# Shaping a minibinder against a DUF2116 Zn-ribbon protein

Let's begin with the surface the binder covers. Our target, a DUF2116 family Zn-ribbon domain-containing protein from Flavobacteriia, presents aromatic and aliphatic side chains on its strands and a neighbouring helix, bordered by loops carrying glutamate and asparagine. Across this patch lies a helical minibinder of 68 residues.

Here is the target: MSSICKNCGTVIRGRVDKKYCDDSCRSSYHNNKYGDVTRTMRSTHRLLRRNWKILSHYYNNGATEVSYGLLHSEGFIPEYVTGVIVNESTVKYRCYEYTFEIDNEGCIHIDAGYEGY

And here is the starting binder: SEEEEEREVEIYATFLAHMARLALRVSGIEMSRERLLKMFKRLAKKYGPQKAIRLFFEEIRKMIAENQ

Backbone model:
Amino acid sequence: MSSICKNCGTVIRGRVDKKYCDDSCRSSYHNNKYGDVTRTMRSTHRLLRRNWKILSHYYNNGATEVSYGLLHSEGFIPEYVTGVIVNESTVKYRCYEYTFEIDNEGCIHIDAGYEGY
Amino acid sequence: SEEEEEREVEIYATFLAHMARLALRVSGIEMSRERLLKMFKRLAKKYGPQKAIRLFFEEIRKMIAENQ
């Protein structure tokens, strides 16, 4: 039984444990698969870091109650958080050591916790 | 102006829809931002914006609790 190249799908003759036609196919497979994931991870990290910087700025300057308009103007991207905590009375969002929640007046309250920084 | 207020409400409602979608998604519930936006706007039109925020997140938490 011949094996199939993981990259191009061509039949490979030879050893049954051979997974690629040649070094070129092997490199292409890994570059395509892991390169896309790595790029996604870097992009995600960059956006999380931007949100972190914004929260850090307001928290450390004592402005722990902020309008969304201000966060929006700073480039805050709501979908990039590291956690969501839901309980009976609140929903909290985490970006690394910072948490924020939306109060009934529509303001954003920023607090800090620790999670290994 | 009336147009400026509507724009500000739209921006804020979009934010709330994003946040609600995140809470639903981590709880295993898929719901589009568009449906969440319409839900909030309906509440805001009927009850006013401040009460709508409270009711909106109460409904989100209810959906999460019922899914668990």

Every structure and outcome we discuss is a computed prediction, and none comes from an experiment.

The binder's first helix supplies most of the starting interface. Its Ile11, Tyr12 and Phe15 gather around target Tyr68, its Met19 reaches the strands, and its His18 and Leu22 meet target Glu79. The third helix touches target Ile102, Asn104 and the stretch around Glu88. We compare each mutant with the parent sequence, meaning the best design so far.

## M19P

Judged against the parent sequence, the M19P mutant's predicted hold on the target is looser. Binder Met19 nestles among target Pro78, Tyr93, Phe100 and Ile102, and its backbone hydrogen-bonds to that tyrosine. With proline, no reliable pose emerges. Proline probably disturbs the first helix while leaving the pocket underfilled.

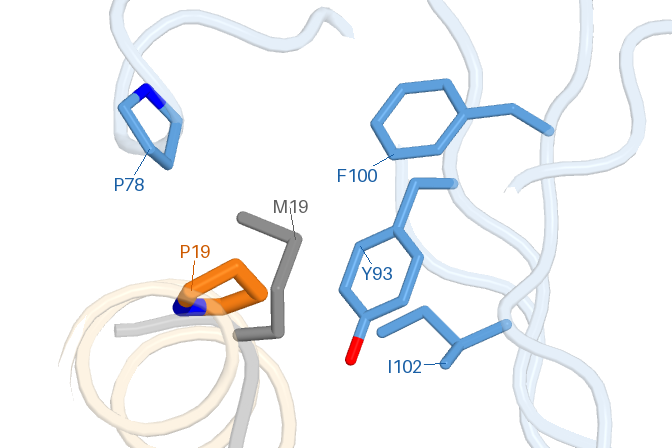
M19P laid onto the parent's pose, with the old side chain gray, the new one orange, and target Pro78, Tyr93, Phe100 and Ile102 blue. Throughout, dashed lines are the polar contacts of just the one model drawn; the text counts only contacts that most of the models share.

## I11V, R21K and I53M

Carrying I11V, R21K and I53M, the binder is expected to bind less readily. In the parent, Ile11 rests on target Tyr68, Arg21 grazes target Glu79, and Ile53 meets target Asn104. The mutant's placement is uncertain, and we cannot single out one replacement as the cause.

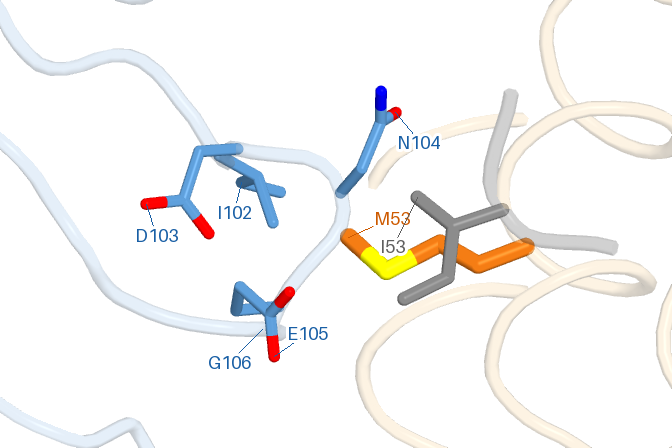
I53M beside target residues Ile102 through Gly106.

## Q50M

With Q50M introduced, predicted affinity holds roughly steady. Gln50, on the binder's third helix, only brushes target Asn104 and Glu105. Methionine settles against that glutamate, but a greasy contact on this polar rim apparently adds little, and glutamine stays.

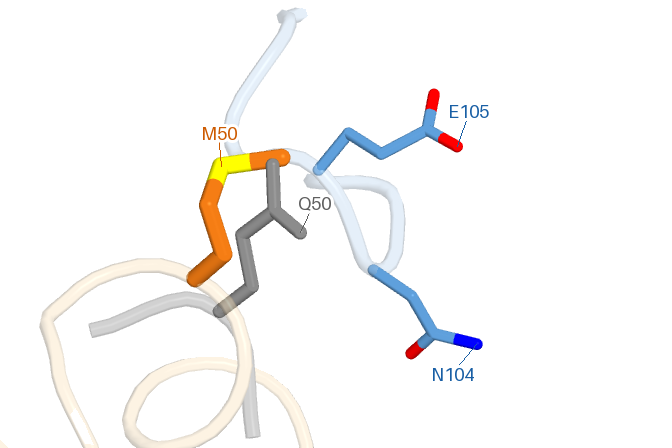
Q50M beside target Asn104 and Glu105.

## Y12R, F15L and F57V

For Y12R, F15L and F57V together, the computed outcome is negative for binding. The binder gives up aromatic rings at Tyr12, which touches target Tyr68 and Gly106, and at Phe15 and Phe57, which both touch target Ile102. Lost packing is plausible, but we have no dependable pose and cannot separate the effects.

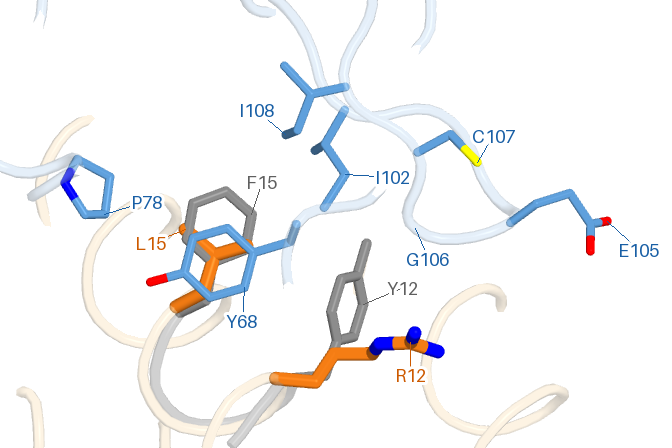
F15L and Y12R with target residues including Tyr68, Pro78, Ile102 and Gly106.

## M19I

With M19I, predicted binding goes down, and the mutant cannot be placed with confidence. Isoleucine is still hydrophobic, but it is shorter and branches near the backbone. The pocket by target Tyr93 and Phe100 may need methionine's flexible reach.

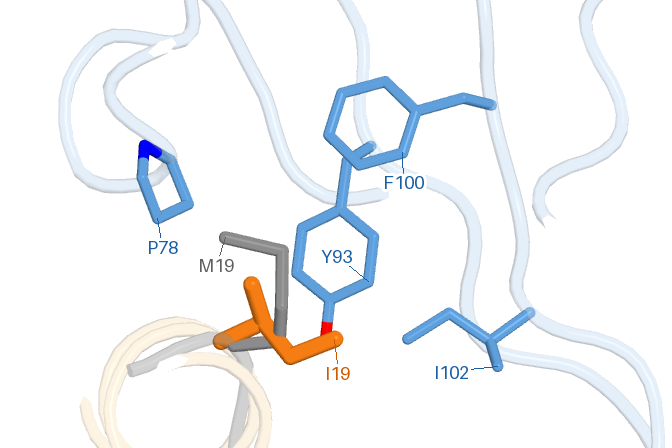
M19I among target Pro78, Tyr93, Phe100 and Ile102.

## F57K

It seems from the prediction that the F57K mutant binds far more strongly than the parent sequence. Phe57, on the binder's third helix, leans on target Ile102. Lysine instead hydrogen-bonds to that residue's backbone and to target Asn104, and lies along target Asp103. A flexible chain with a charged tip plausibly suits this polar edge better than a bulky ring. Meanwhile, target Val91 trades binder Arg61 for Ala23, and binder Ile53 reaches target Gly106. We carry F57K forward.

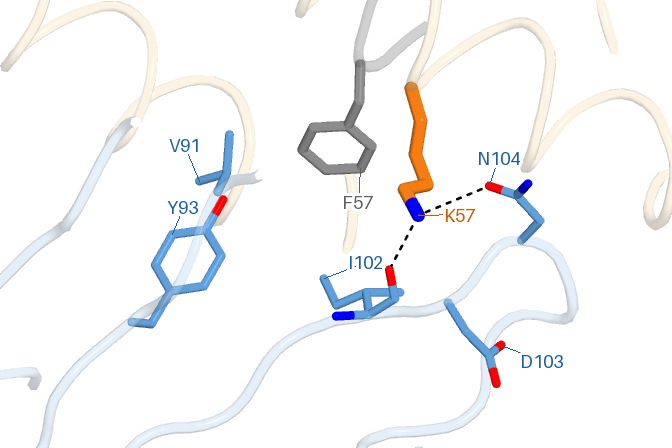
F57K with target Val91, Tyr93, Ile102, Asp103 and Asn104.

## L16W

Next to the new parent, the L16W mutant's modelled hold is far looser. Binder Leu16 sits on target Ile102. Tryptophan keeps that contact and extends to target Gly106, which binder Ile53 now loses. The large ring may crowd this corner, and a new hydrogen bond from binder Tyr12 to target Gly69 does not compensate.

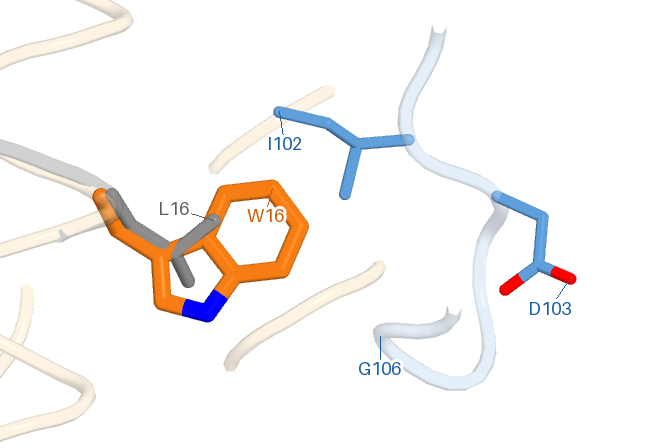
L16W beside target Ile102, Asp103 and Gly106.

## F15L

Given F15L alone, the binder is predicted to bind less readily. Its Phe15 spans target Tyr68, Pro78, Ile102 and Ile108. Leucine falls short of Ile108 while keeping the others, which suggests that filling this hydrophobic hollow takes the whole ring.

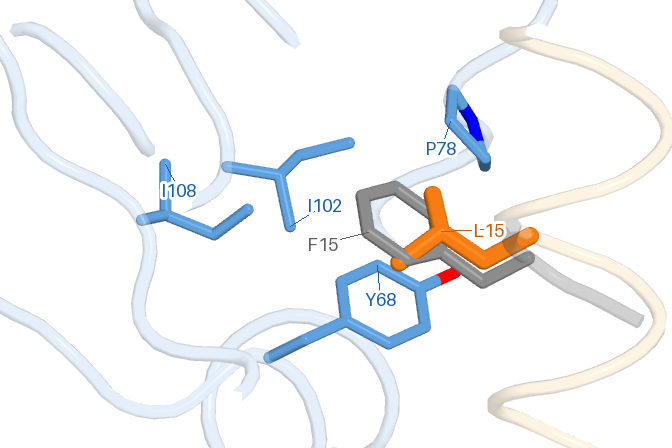
F15L among target Tyr68, Pro78, Ile102 and Ile108.

## F15V

With F15V introduced, computed affinity falls sharply. No trustworthy pose is available, but valine is smaller still and less comfortable in a helix, so the result fits our reading that this hollow needs bulk.

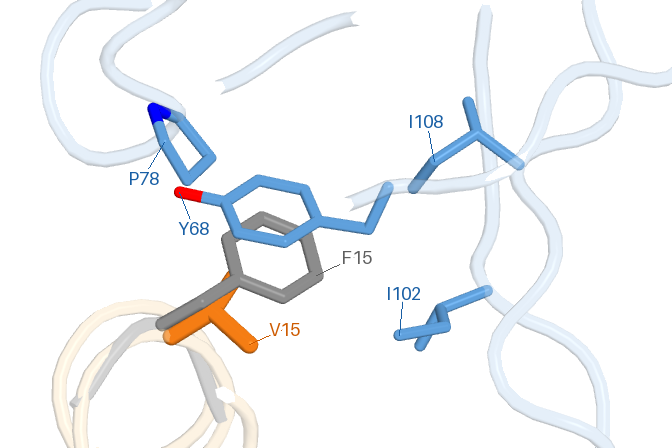
F15V among target Tyr68, Pro78, Ile102 and Ile108.

## Y12N, F15V and Q50E

Computed against the parent sequence, Y12N, F15V and Q50E are strongly negative for binding. The binder loses its rings near target Tyr68 and gains an acid at a position near target Glu105, though the new contacts are unresolved. F15V is already very costly alone, so we learn little about its companions.

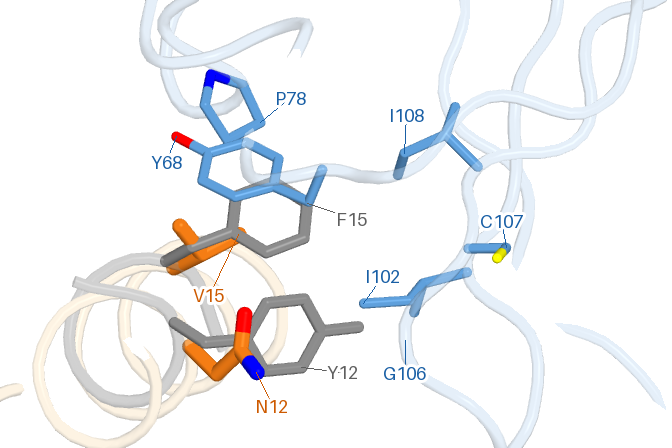
F15V and Y12N with target residues including Tyr68, Pro78, Gly106 and Ile108.

## L22K

With L22K, predicted binding goes up. In the current parent, Leu22 on the first helix touches target Tyr93. Lysine lies against target Glu79 and Val81 and hydrogen-bonds to the glutamate's backbone. Its hydrocarbon stem and positive tip seem suited to this boundary between greasy and acidic surface.

Elsewhere, binder Tyr12 gains target Gly69 and Ile102, while binder Met19 and Ile53 lose target Ile102 and Gly106, respectively. L22K joins F57K in the parent sequence.

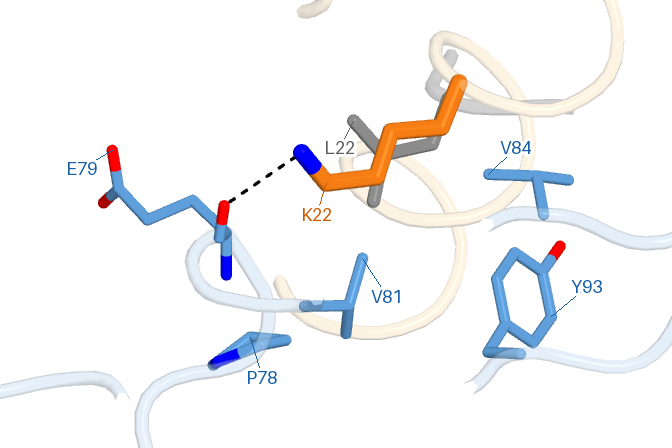
L22K with target Pro78, Glu79, Val81, Val84 and Tyr93.

## K22A

Judged against that parent, the K22A mutant's predicted hold is much looser. Alanine still touches target Glu79, but loses the backbone hydrogen bond and the contact with target Val81. Extra packing by binder Phe15 on target Leu71 and Phe76 does not make up the difference, suggesting that lysine's reach and polar tip matter.

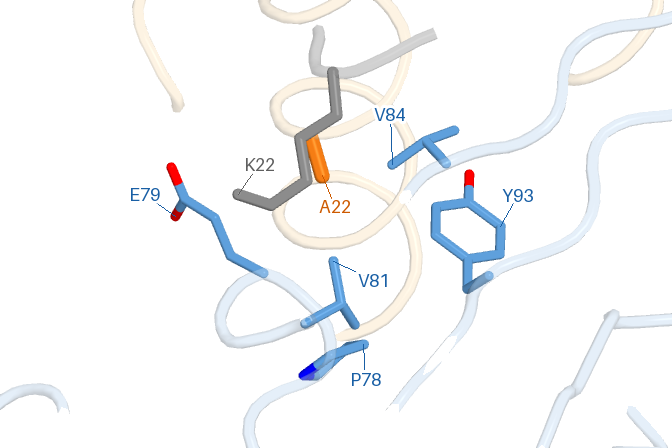
K22A with target Pro78, Glu79, Val81, Val84 and Tyr93.

## H18I

Carrying H18I, the binder is expected to bind more readily. Histidine and isoleucine both rest against target Pro78 and Glu79, so the local contacts do not explain the gain, although isoleucine may suit the nonpolar proline ring better.

Further away, Arg33 on the binder's second helix forms a salt bridge with target Glu79, binder Met19 regains target Ile102, and binder Gln50 hydrogen-bonds to the backbone of target Glu105. Binder Tyr12 gives up its recently gained contacts. We keep H18I.

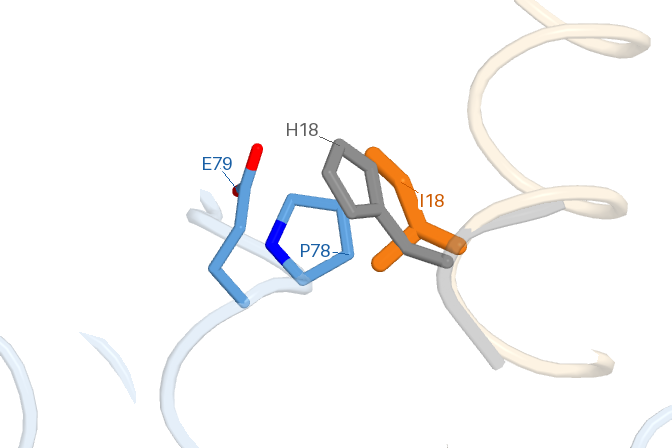
H18I beside target Pro78 and Glu79.

## M19L

With M19L introduced, modelled affinity falls. Leucine retains methionine's pocket partners and the backbone hydrogen bond to target Tyr93, so the contacts offer no explanation. As with isoleucine, a branched side chain may simply fit less well.

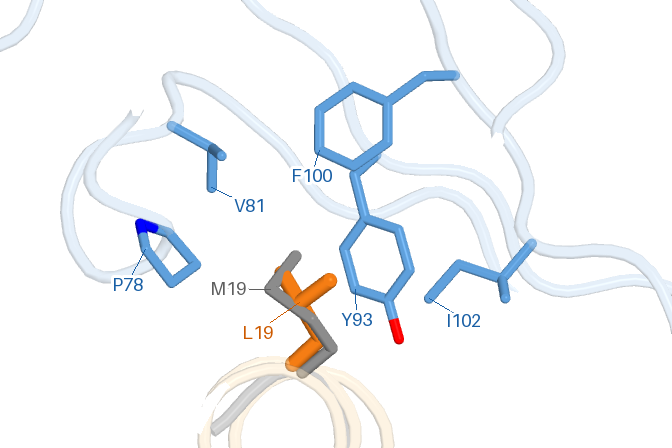
M19L among target Pro78, Val81, Tyr93, Phe100 and Ile102.

## T14K

For T14K, the computed outcome is essentially flat. Although this position lies on the binder's first helix, neither side chain makes lasting contact with the target, which probably explains the indifference. Threonine stays.

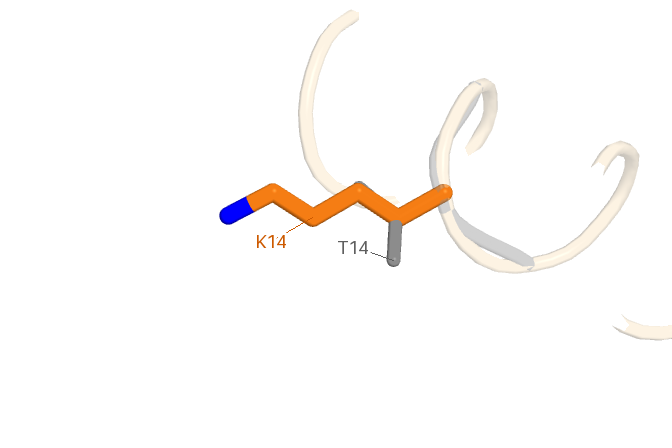
T14K, with no target residue near enough to be drawn.

## I11L

With I11L, predicted binding more or less stays put. Both side chains lie against Tyr68 and His72 on the target's helix, which appears to accept either hydrophobic shape. The parent keeps isoleucine.

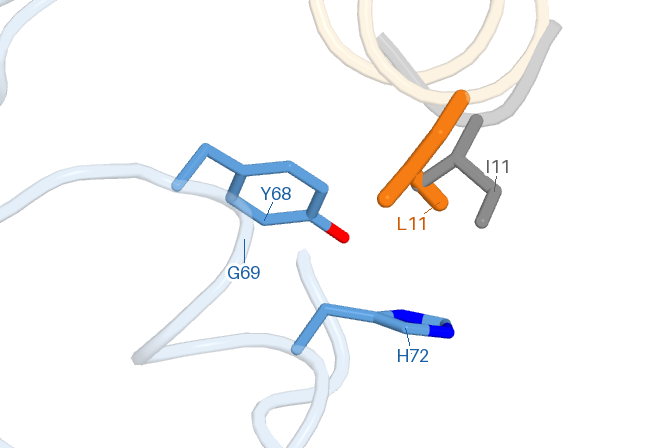
I11L beside target Tyr68, Gly69 and His72.

## E2P, K57L and K62R

The mutant combining E2P, K57L and K62R seems, by prediction, to bind more strongly than the parent sequence. Binder positions 2 and 62 have no stable target contact before or after. Leucine at 57 surrenders lysine's hydrogen bonds and only skims target Ile102, Asp103 and Asn104. Binder Tyr12 switches its hydrogen bonding from the backbone of target Gly106 to that of target Tyr68 and Gly69, and binder Lys22 reaches target Val84.

No single replacement can take the credit. Still, the hydrogen bonds of Lys57 are dispensable here, so perhaps part of its earlier benefit comes from removing phenylalanine. All three replacements go forward.

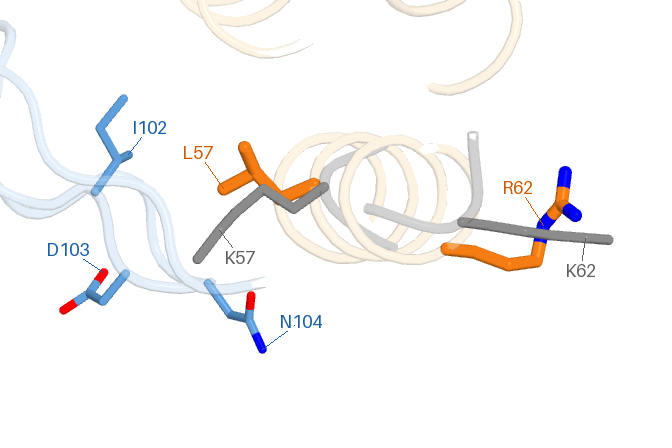
K57L and K62R with target Ile102, Asp103 and Asn104.

## R54K

Against this parent, the R54K mutant's predicted hold is neither clearly firmer nor looser. Binder Arg54 touches target Asn104, and their backbones share a hydrogen bond. Lysine keeps the packing without the bond, while binder Ile53 regains target Gly106, possibly an even trade. Arginine stays.

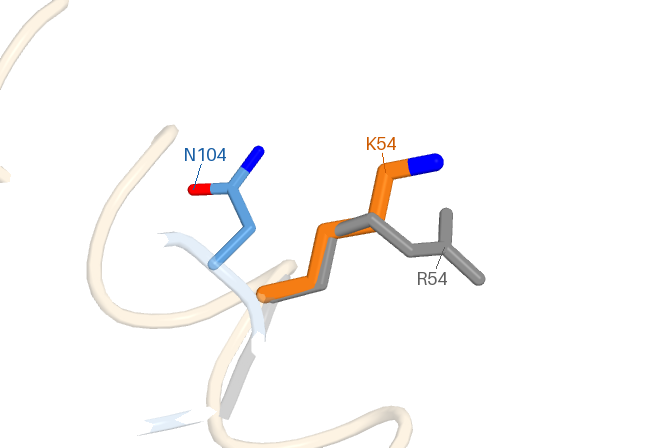
R54K beside target Asn104.

## K22L

Given K22L, the binder is predicted to bind less readily. Restoring leucine removes the hydrogen bond to target Glu79 and leaves only glancing contact with target Pro78, Val81, Val84 and Tyr93. So the preference for lysine persists in this altered background.

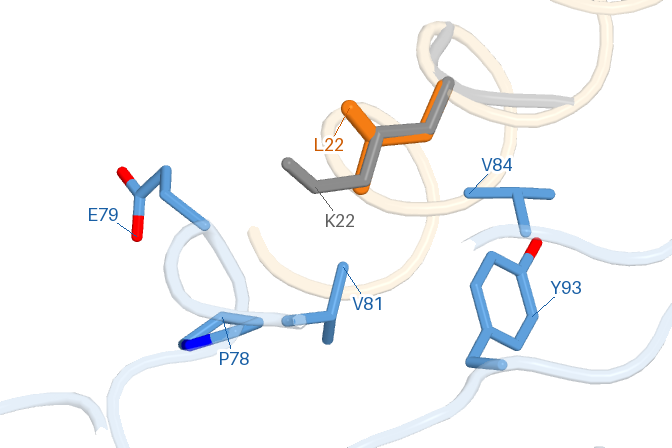
K22L with target Pro78, Glu79, Val81, Val84 and Tyr93.

## What this target wants from a binder

The best design overall carries E2P, H18I, L22K, F57L and K62R. It is predicted to bind far better than the start, with a confidently modelled interface.

Here is its sequence: SPEEEEREVEIYATFLAIMARKALRVSGIEMSRERLLKMFKRLAKKYGPQKAIRLFLEEIRRMIAENQ

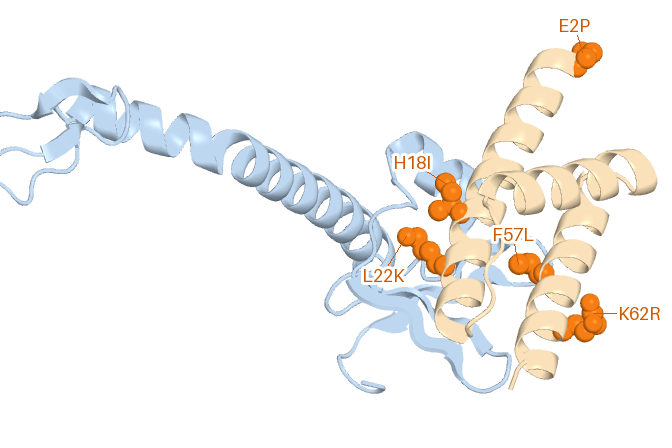
The whole final complex, with the target pale blue, the binder pale orange, and side chains that differ from the start as orange spheres.

The predictions favor a closely fitted hydrophobic centre on the binder's first helix: the ring of Phe15 reaching target Ile108, flexible Met19 against target Tyr93 and Phe100, and moderately sized Leu16 on target Ile102. Binder position 11 accepts isoleucine or leucine. Binder Tyr12 adds packing and hydrogen bonds, though it is never replaced alone.

Around target Glu79, they favor the binder's aliphatic Ile18 and long, positive Lys22, accompanied by a salt bridge from its Arg33. On the third helix, Arg54 and Arg61 engage target Asn104, and position 57 fares better with lysine than with phenylalanine, while leucine there is supported only in combination.

What the predictions advise against is shrinking the binder's Phe15, enlarging Leu16 to tryptophan, putting proline or a branched chain in place of Met19, and trading Lys22 for a shorter, nonpolar residue.